The target was a cytochrome c oxidase subunit from Clupeocephala.

Target sequence: MAEDIKTKLENYRTAPFDARFPNQNQTRNCWSNYLDYHRCQKALEAKGEDTLPCQWYKRVYTSLCPISWVQKWDDQRAEGTFPGKI

Starting nanobody, numbered sequentially along the chain: AVQLQASGGGFVQPGGSLRLSCAASGFTFDNYAIGWFRQAPGKEREFVSYIIIPIDYTYYEDSVKGRFTISRDNSKNTVYLQMNSLRAEDTATYYCAAARYFYLFREEEAIDYWGQGTQVTVSS

Predicted starting complex, target first:
Amino acid sequence: MAEDIKTKLENYRTAPFDARFPNQNQTRNCWSNYLDYHRCQKALEAKGEDTLPCQWYKRVYTSLCPISWVQKWDDQRAEGTFPGKI
Amino acid sequence: AVQLQASGGGFVQPGGSLRLSCAASGFTFDNYAIGWFRQAPGKEREFVSYIIIPIDYTYYEDSVKGRFTISRDNSKNTVYLQMNSLRAEDTATYYCAAARYFYLFREEEAIDYWGQGTQVTVSS
Repeated sequence: MAEDIKTKLENYRTAPFDARFPNQNQTRNCWSNYLDYHRCQKALEAKGEDTLPCQWYKRVYTSLCPISWVQKWDDQRAEGTFPGKI
Repeated sequence: AVQLQASGGGFVQPGGSLRLSCAASGFTFDNYAIGWFRQAPGKEREFVSYIIIPIDYTYYEDSVKGRFTISRDNSKNTVYLQMNSLRAEDTATYYCAAARYFYLFREEEAIDYWGQGTQVTVSS
């Protein structure tokens, strides 16, 4: 189970197409996946479930988001100033 | 129109097996979690299992773990629930469900599409 999924996650190189975010909306695509990663982590941890599948969202936003935006948002979450609802 | 068609229910004796199918029309599963809920008479609908289609990650409610197996066939746009070692308490109407936010799958409000139920009755 976990070994096959870890291999699939490691093999993703680019974000798959998502019909909610056509090409011109990639900033929104980036933001949405960043939020979903952290929402997924929080939700599954609260249920005591394996958080490994949340890494799907992280692979997607890492492909879409500028590194500087991710670093800024990570800092904001640590400081309590992050504007998104998680 | 988007539809999820659940089928494969029936009557079976305890210890028996059934395979449920959930076929999609009007959309494809590509970025969804697909799974099953069930509702016994007089009880609330409860989560059974889901599969995250892009990565084939499966998850099961504890009471069915080891007896039920969820799988998919993308060429037929279909998800299966193989139910083995059936017990009387598995008797319920089984509903196929699809959601884009798999981490909310247990919450009925987060389900984007519901199928019509298929009845499973486990009785001697």

Every structure and every effect on binding described here was computed, and none was measured in an experiment.

## Round 1: D56T + Y57F + R100A

In the starting nanobody, the first working design, D56 in CDR2 formed a salt bridge with target K8, and its neighbour Y57 lay against target I5 and P53. R100 in CDR3 rested on target R20 despite their like charges.

The predicted effect was negative, and the substitutions were dropped. F57 kept the ring contacts, but neutral T56 only grazed target K8, A100 only grazed target Y57, and binder Y101 lost a hydrogen bond to target R20. Relieving the repulsion apparently did not repay the lost contacts.

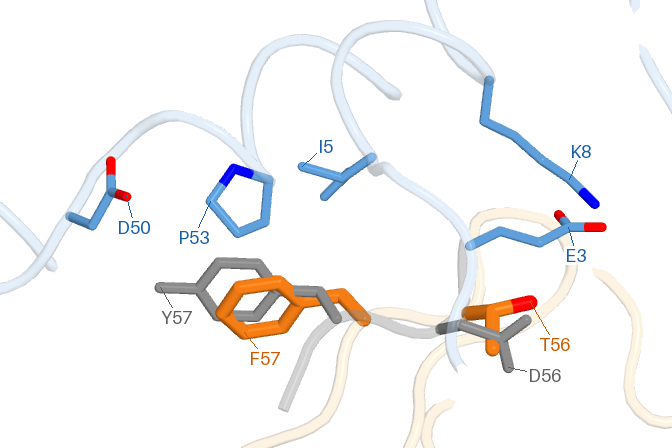
Y57F and D56T near target I5, K8 and P53, with old side chains gray, new ones orange and target residues blue. Here and below, any dashes link polar atoms that lie close in one sampled model; the text follows the consensus of the predictions, so the two can differ.

## Round 2: P54Y + Y57K + Y103I

Binder P54 touched target W56, and binder Y57 touched target I5 and P53. Y103 in CDR3 nestled among target D36, R39, C40, A43, L44 and Y57, hydrogen bonding to target D36 and, through a backbone bond, to target K47.

Computed binding went down sharply, and no reliable binding arrangement emerged. Isoleucine probably could not cover that helical surface as a ring did, though the CDR2 substitutions may have contributed.

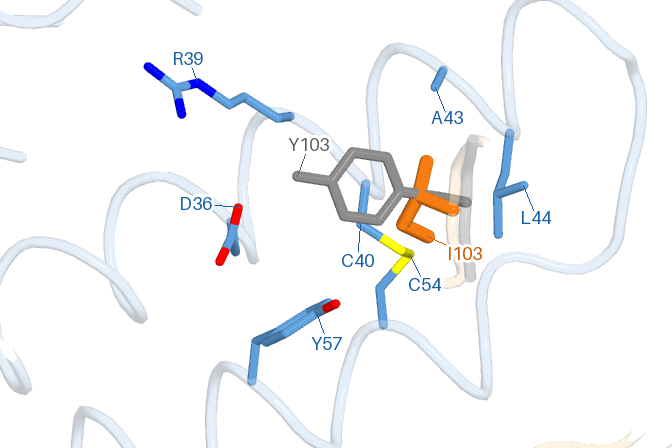
Y103I laid onto the earlier pose, among target D36, R39, C40, A43, L44 and Y57.

## Round 3: I55V + Y57K

Both substitutions fell in CDR2, where I55 leaned on target P53 and W56, and Y57 on target I5 and P53.

The variant ranked worse. The nanobody shifted, with V55 retaining both partners and K57 reaching only target P53. The salt bridge to target K8 also disappeared. A flexible lysine may have braced the loop less well than a flat ring.

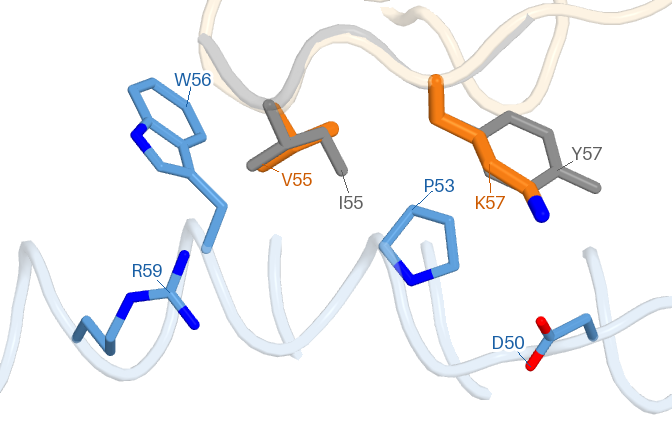
I55V and Y57K near target D50, P53 and W56, with the old binder laid onto the new pose.

## Round 4: I55L + Y57R + R106W

Binder I55 and Y57 shared target P53, while R106 in CDR3 paired with the acidic target E49.

This combination underperformed badly in silico. In a shifted complex, L55 kept its contacts, R57 formed a salt bridge with target D50, and W106 lay on target L44 and K47. These gains were probably outweighed by losing the salt bridge to target E49, hydrogen bonds to target R20 and K47, and the contact of binder F102 with target C40.

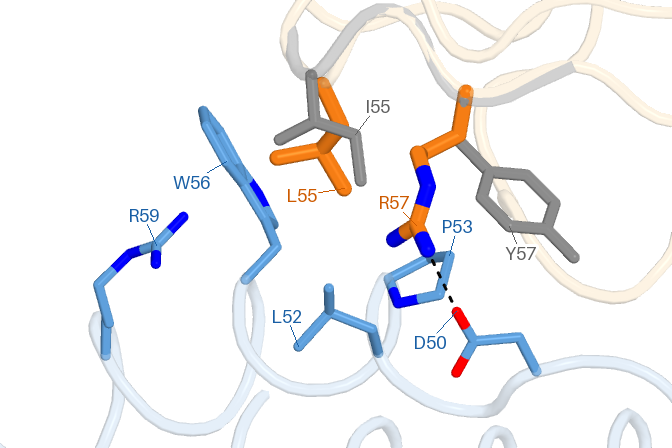
I55L and Y57R near target D50, L52, P53 and W56, with the old binder laid onto the new pose.

## Round 5: I55V + T58W

Within CDR2, I55 sat against target P53 and W56, whereas T58 hardly reached target M1.

The variant was expected to be a weaker binder. V55 kept target W56 but exchanged target P53 for I5, W58 settled on target M1, and the hydrogen bond to target R20 was lost. Chain ends are often mobile, so covering the target's first residue may have offered little compensation.

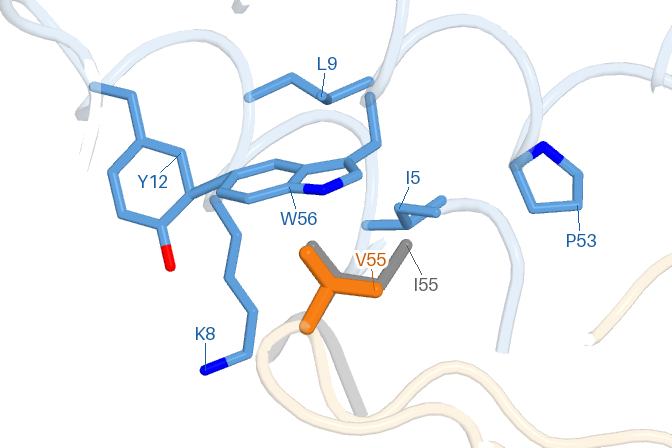
I55V with target I5, L9, P53 and W56.

## Round 6: I55V + Y57R + F102D

Three binder residues around target P53 were replaced. One of them, F102 in CDR3, also touched target C40 and Y57.

The predicted effect was strongly negative, and the nanobody could not be placed with confidence. Burying aspartate on a nonpolar surface strips water from an unpaired charge, a plausible cost that could not be separated from the CDR2 changes.

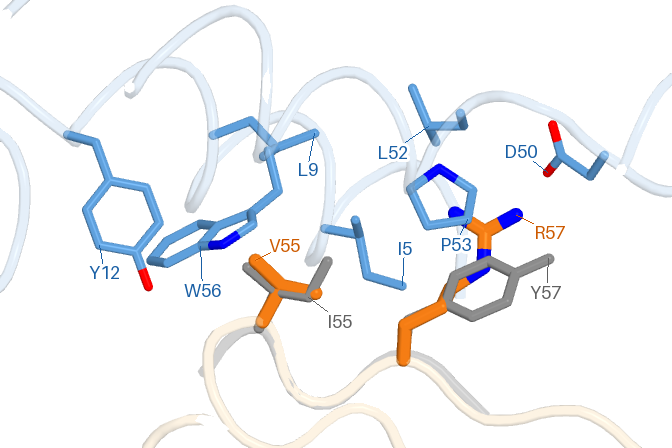
I55V and Y57R laid onto the earlier pose, near target I5, D50, P53 and W56.

## Round 7: Y59F + F102V

Y59 in CDR2 rested against target E49, and the ring of binder F102 spanned target C40, P53 and Y57.

Computed binding went down. F59 scarcely met target E49, and V102 held only target Y57, adding a backbone hydrogen bond to it. New contacts elsewhere, including a hydrogen bond from binder Y57 to target D50, did not make up the difference. Valine was likely too short to replace the ring.

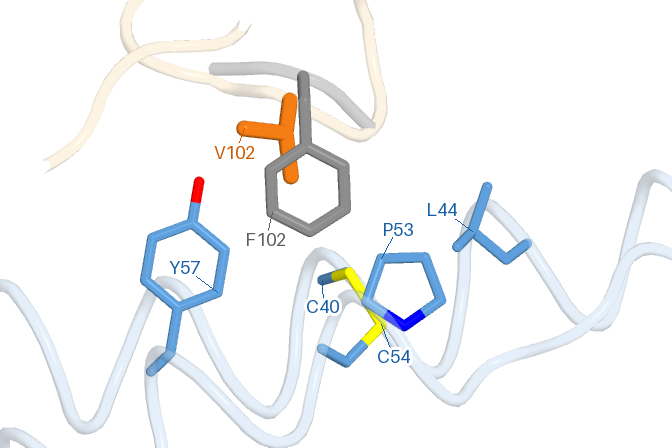
F102V with target C40, L44, P53 and Y57.

## Round 8: R100N + F102L

Both substitutions lay in CDR3, at R100 beside target R20 and at F102 against target C40, P53 and Y57.

The pair ranked far worse, leaving no dependable complex to inspect. Since leucine is also hydrophobic, the loss may reflect a need for the ring's shape, for the long arginine, or for both.

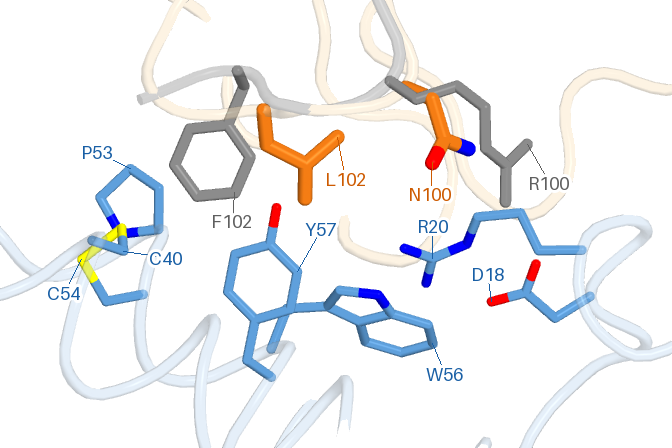
F102L and R100N with target R20, C40, P53 and Y57.

## Round 9: Y59K + R100D + Y103M

Binder Y59 adjoined target E49, binder R100 adjoined target R20, and binder Y103 covered the target helix from D36 to L44.

A much weaker binder was expected, and its position on the target was uncertain. On paper, K59 and D100 each offered a charge opposite to that of a target neighbour. Any such benefit may have been overwhelmed by exchanging the broad ring at 103 for flexible methionine.

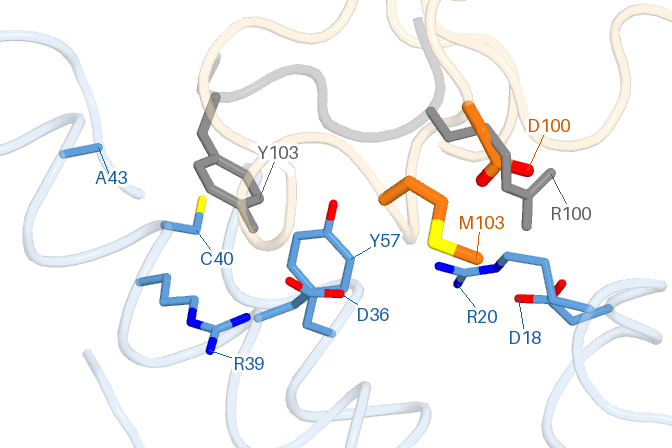
Y103M and R100D laid onto the earlier pose, near target R20, D36, R39 and Y57.

## Round 10: I55Y + T58W + F102L

Binder I55 and F102 both pressed on target P53, while binder T58 just brushed target M1.

Computed binding fell steeply, with no well-defined complex. Two bulkier residues might have crowded CDR2 while leucine loosened the CDR3 fit, but there were no contacts to confirm either idea.

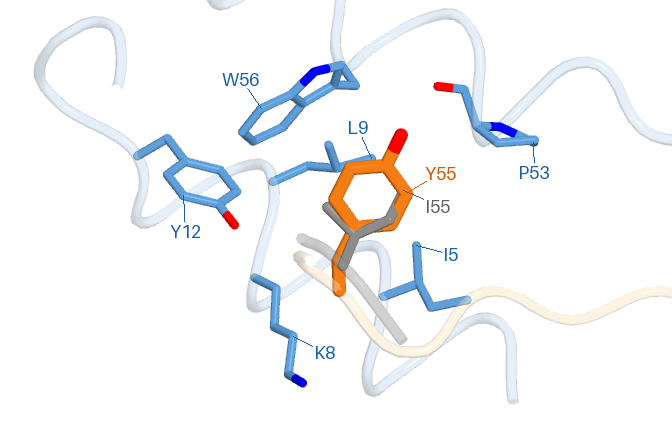
I55Y laid onto the earlier pose, near target I5, Y12, P53 and W56.

## Round 11: I52P + Y103P

Prolines replaced I52 in CDR2, which touched target P53, and Y103 in CDR3, which bonded to target D36 and K47.

The variant underperformed by a wide margin in silico and found no trustworthy placement. Proline restricts the backbone and lacks an amide hydrogen, so it may have distorted either loop, besides removing the ring at 103.

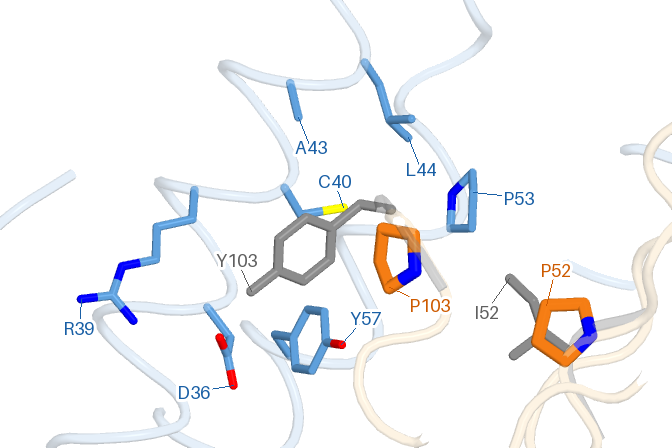
Y103P and I52P laid onto the earlier pose, near target D36, C40, P53 and Y57.

## Round 12: T58E + R106Y

Binder T58 had only a glancing contact with target M1, whereas binder R106 held the salt bridge to target E49.

The result ranked far worse, so the starting nanobody remained the working design. E58 found no lasting partner, and Y106 lay along target L44, K47 and E49. The salt bridge to target K8 and the backbone bond to target K47 vanished. As in round 4, an aromatic residue at 106 seemed a poor exchange for the charge pair.

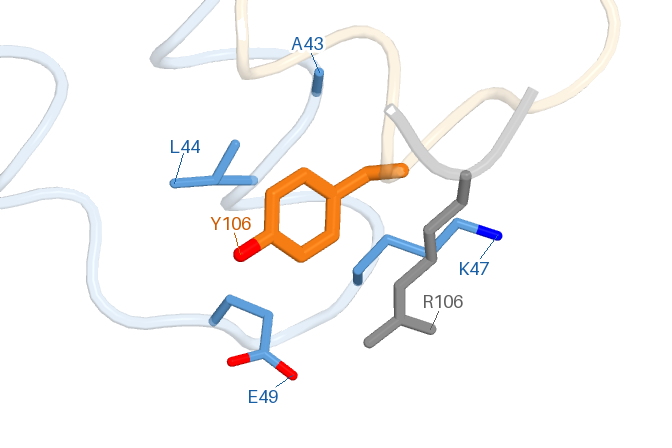
R106Y with target A43, L44, K47 and E49.

## Round 13: I52V + Y103W

Binder I52 touched target P53, and binder Y103 hydrogen bonded to target D36 while covering the surrounding helical surface.

The predicted effect was positive, and this variant became the working design. V52 made no steady contact. W103 gave up the hydrogen bond to target D36 but kept all the tyrosine's packing partners and the backbone bond to target K47. Binder F102 gained target L44, while binder Y101 lost its bond to target R20.

The larger indole probably filled the site more fully, although V52 was not tested alone. Neither lost hydrogen bond appeared essential, which made the bond to target R20 a doubtful explanation for earlier setbacks.

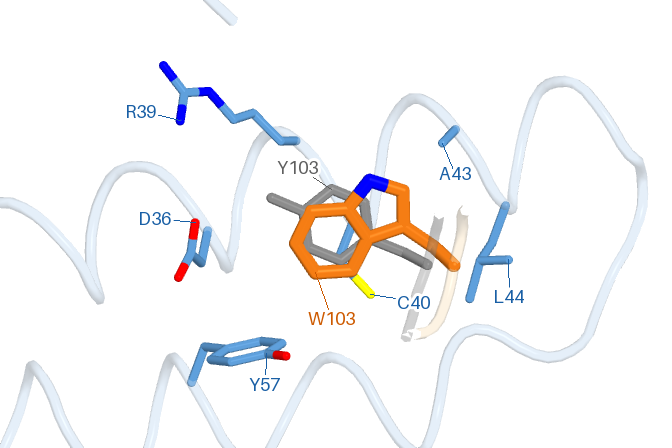
Y103W among target D36, R39, C40, A43, L44 and Y57.

## Round 14: P54G + Y101R + L104R

P54 in CDR2 lay against target W56. In CDR3, Y101 now only skimmed target D36, and L104 had no regular partner.

Computed binding went up greatly, and all three substitutions joined the working design. The new residues themselves touched little: G54 grazed target W56 and R59, R101 grazed target Y57, and R104 remained free. The nanobody shifted, however. D30 in CDR1 gained packing and a backbone hydrogen bond with target W56, and binder Y57 bonded to target D50. The salt bridge to target K8 was lost, as were contacts of binder Y57 with target I5 and binder F102 with target C40.

Replacing rigid proline with glycine may have let the loops reseat, and the arginines may have suited the acidic residues in this region. The direct contacts did not explain the gain or single out one substitution.

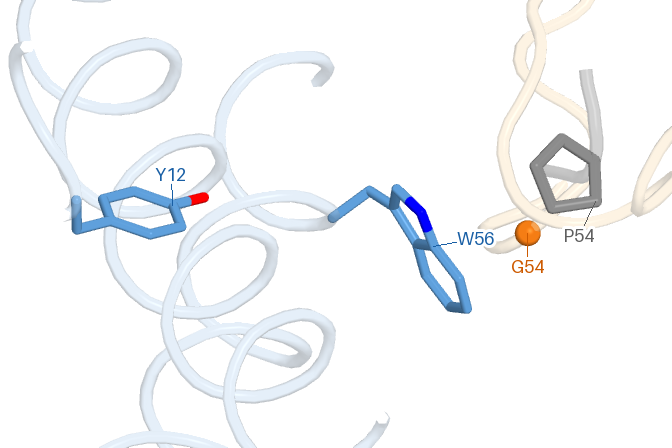
P54G with target Y12 and W56.

## Round 15: G54L + W103Y

Binder G54 lay just within reach of target W56 and R59, while binder W103 covered target D36, R39, C40, A43, L44 and Y57.

The variant underperformed the working design in silico and was set aside. Y103 formed hydrogen bonds to target D36 and K47 but missed target A43. L54 settled on target W56, which binder D30 no longer held, and the bond to target D50 was lost. Leucine may have displaced CDR1, while the smaller ring covered less of the helix.

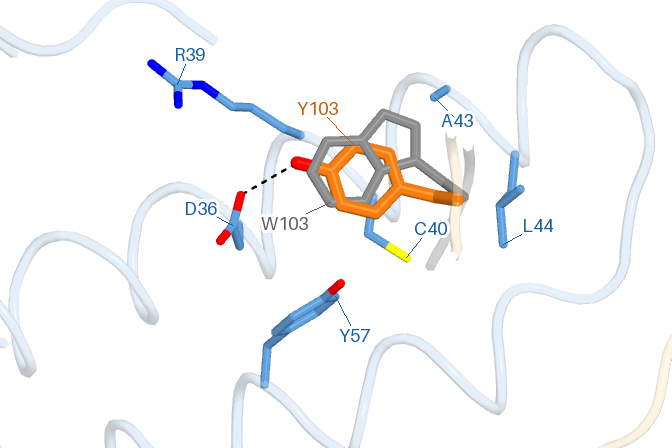
W103Y among target D36, R39, C40, A43, L44 and Y57.

## Round 16: Y57L + F102L

Binder Y57 hydrogen bonded to target D50 and lay over target L52 and P53. Binder F102 now rested on target W56 and Y57, with a backbone bond to the latter.

The double substitution ranked worse. L102 preserved those contacts and added target P53, but L57 lost target D50, which passed to binder Y59. Binder D30 also lost its backbone bond to target W56. The leucines reached much the same surfaces, yet presumably fitted them less closely than flat rings.

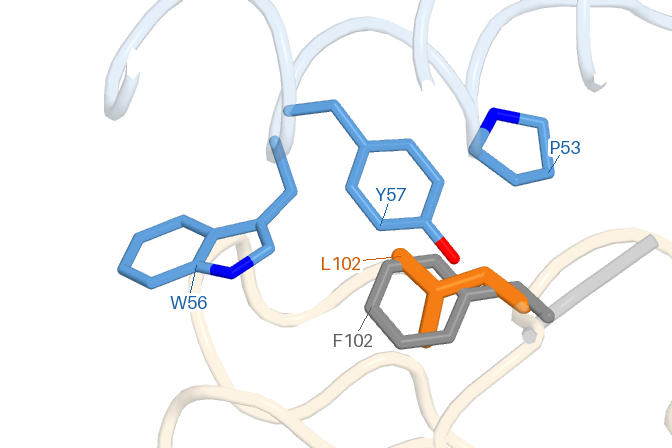
F102L with target P53, W56 and Y57.

## Round 17: Y57L + R100Y + W103V

In the working design, R100 formed a salt bridge with target D36, a hydrogen bond with target N33 and a backbone bond with target Y57. Binder Y57 engaged target D50, and binder W103 covered the helix around target C40.

The predicted effect was severely negative, and no credible arrangement was found. Removing a charge pair, a hydrogen-bonding ring and the large indole together probably left too little to orient the nanobody.

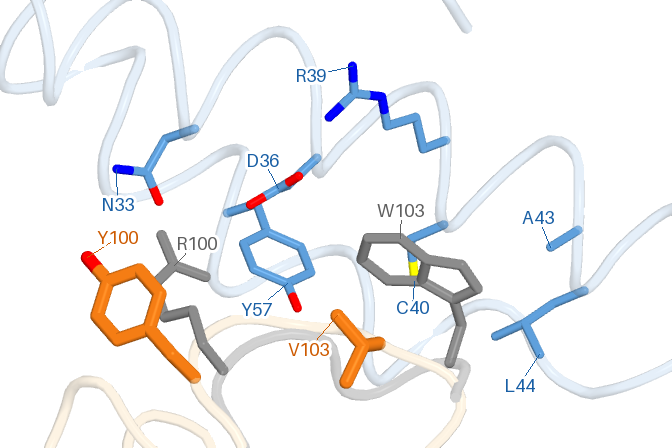
R100Y and W103V laid onto the earlier pose, near target N33, D36, C40 and Y57.

## Round 18: G54F + Y57W

Two CDR2 residues were enlarged: G54, which skirted target W56 and R59, and Y57, which lay on target D50, L52 and P53.

Computed binding went down, and the working design stood. F54 met target Y12 and W56, while W57 added target I5 but lacked the hydrogen bond to target D50. Binder D30 left target W56, binder R100 lost its salt bridge, and framework R72 approached the like-charged target K8. The extra nonpolar contact seemed to come at the expense of better-matched polar interactions.

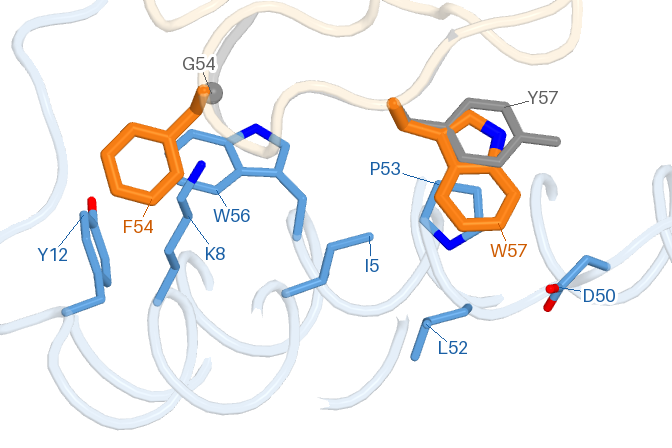
Y57W and G54F near target I5, Y12, D50 and W56, with the old binder laid onto the new pose.

## The final design

The best design came from round 14 and carried I52V + P54G + Y101R + Y103W + L104R. Its interface was modelled with confidence, and it was expected to be a much stronger binder than the starting nanobody.

Final sequence: AVQLQASGGGFVQPGGSLRLSCAASGFTFDNYAIGWFRQAPGKEREFVSYIVIGIDYTYYEDSVKGRFTISRDNSKNTVYLQMNSLRAEDTATYYCAAARRFWRFREEEAIDYWGQGTQVTVSS

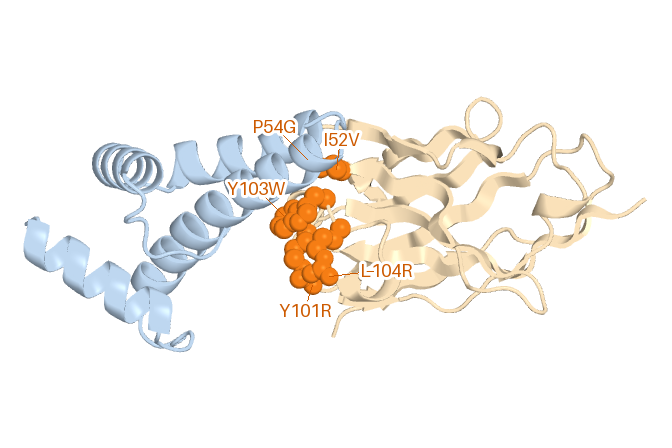
The whole final complex, with the target pale blue, the binder pale orange and side chains that differ from the start as orange spheres.

The predictions favored a large aromatic residue at binder position 103, preferably tryptophan, against target Y57 and the helix from target D36 to L44. Beside it they favored phenylalanine at 102, on target W56 and Y57, and arginines at 100 and 106, paired with target D36 and E49. In CDR2, the preferred residues were isoleucine at 55, on target P53 and W56, and tyrosine at 57, bonded to target D50. Glycine at 54, together with arginines at 101 and 104, accompanied a fit in which binder D30 and N31 hydrogen bonded to target W56.

The predictions disfavored variants with nonaromatic residues at binder positions 57, 102 or 103, bulky replacements for glycine at 54, or the loss of arginine at 100 or 106. Because every round combined substitutions, these preferences remained inferences from recurring patterns.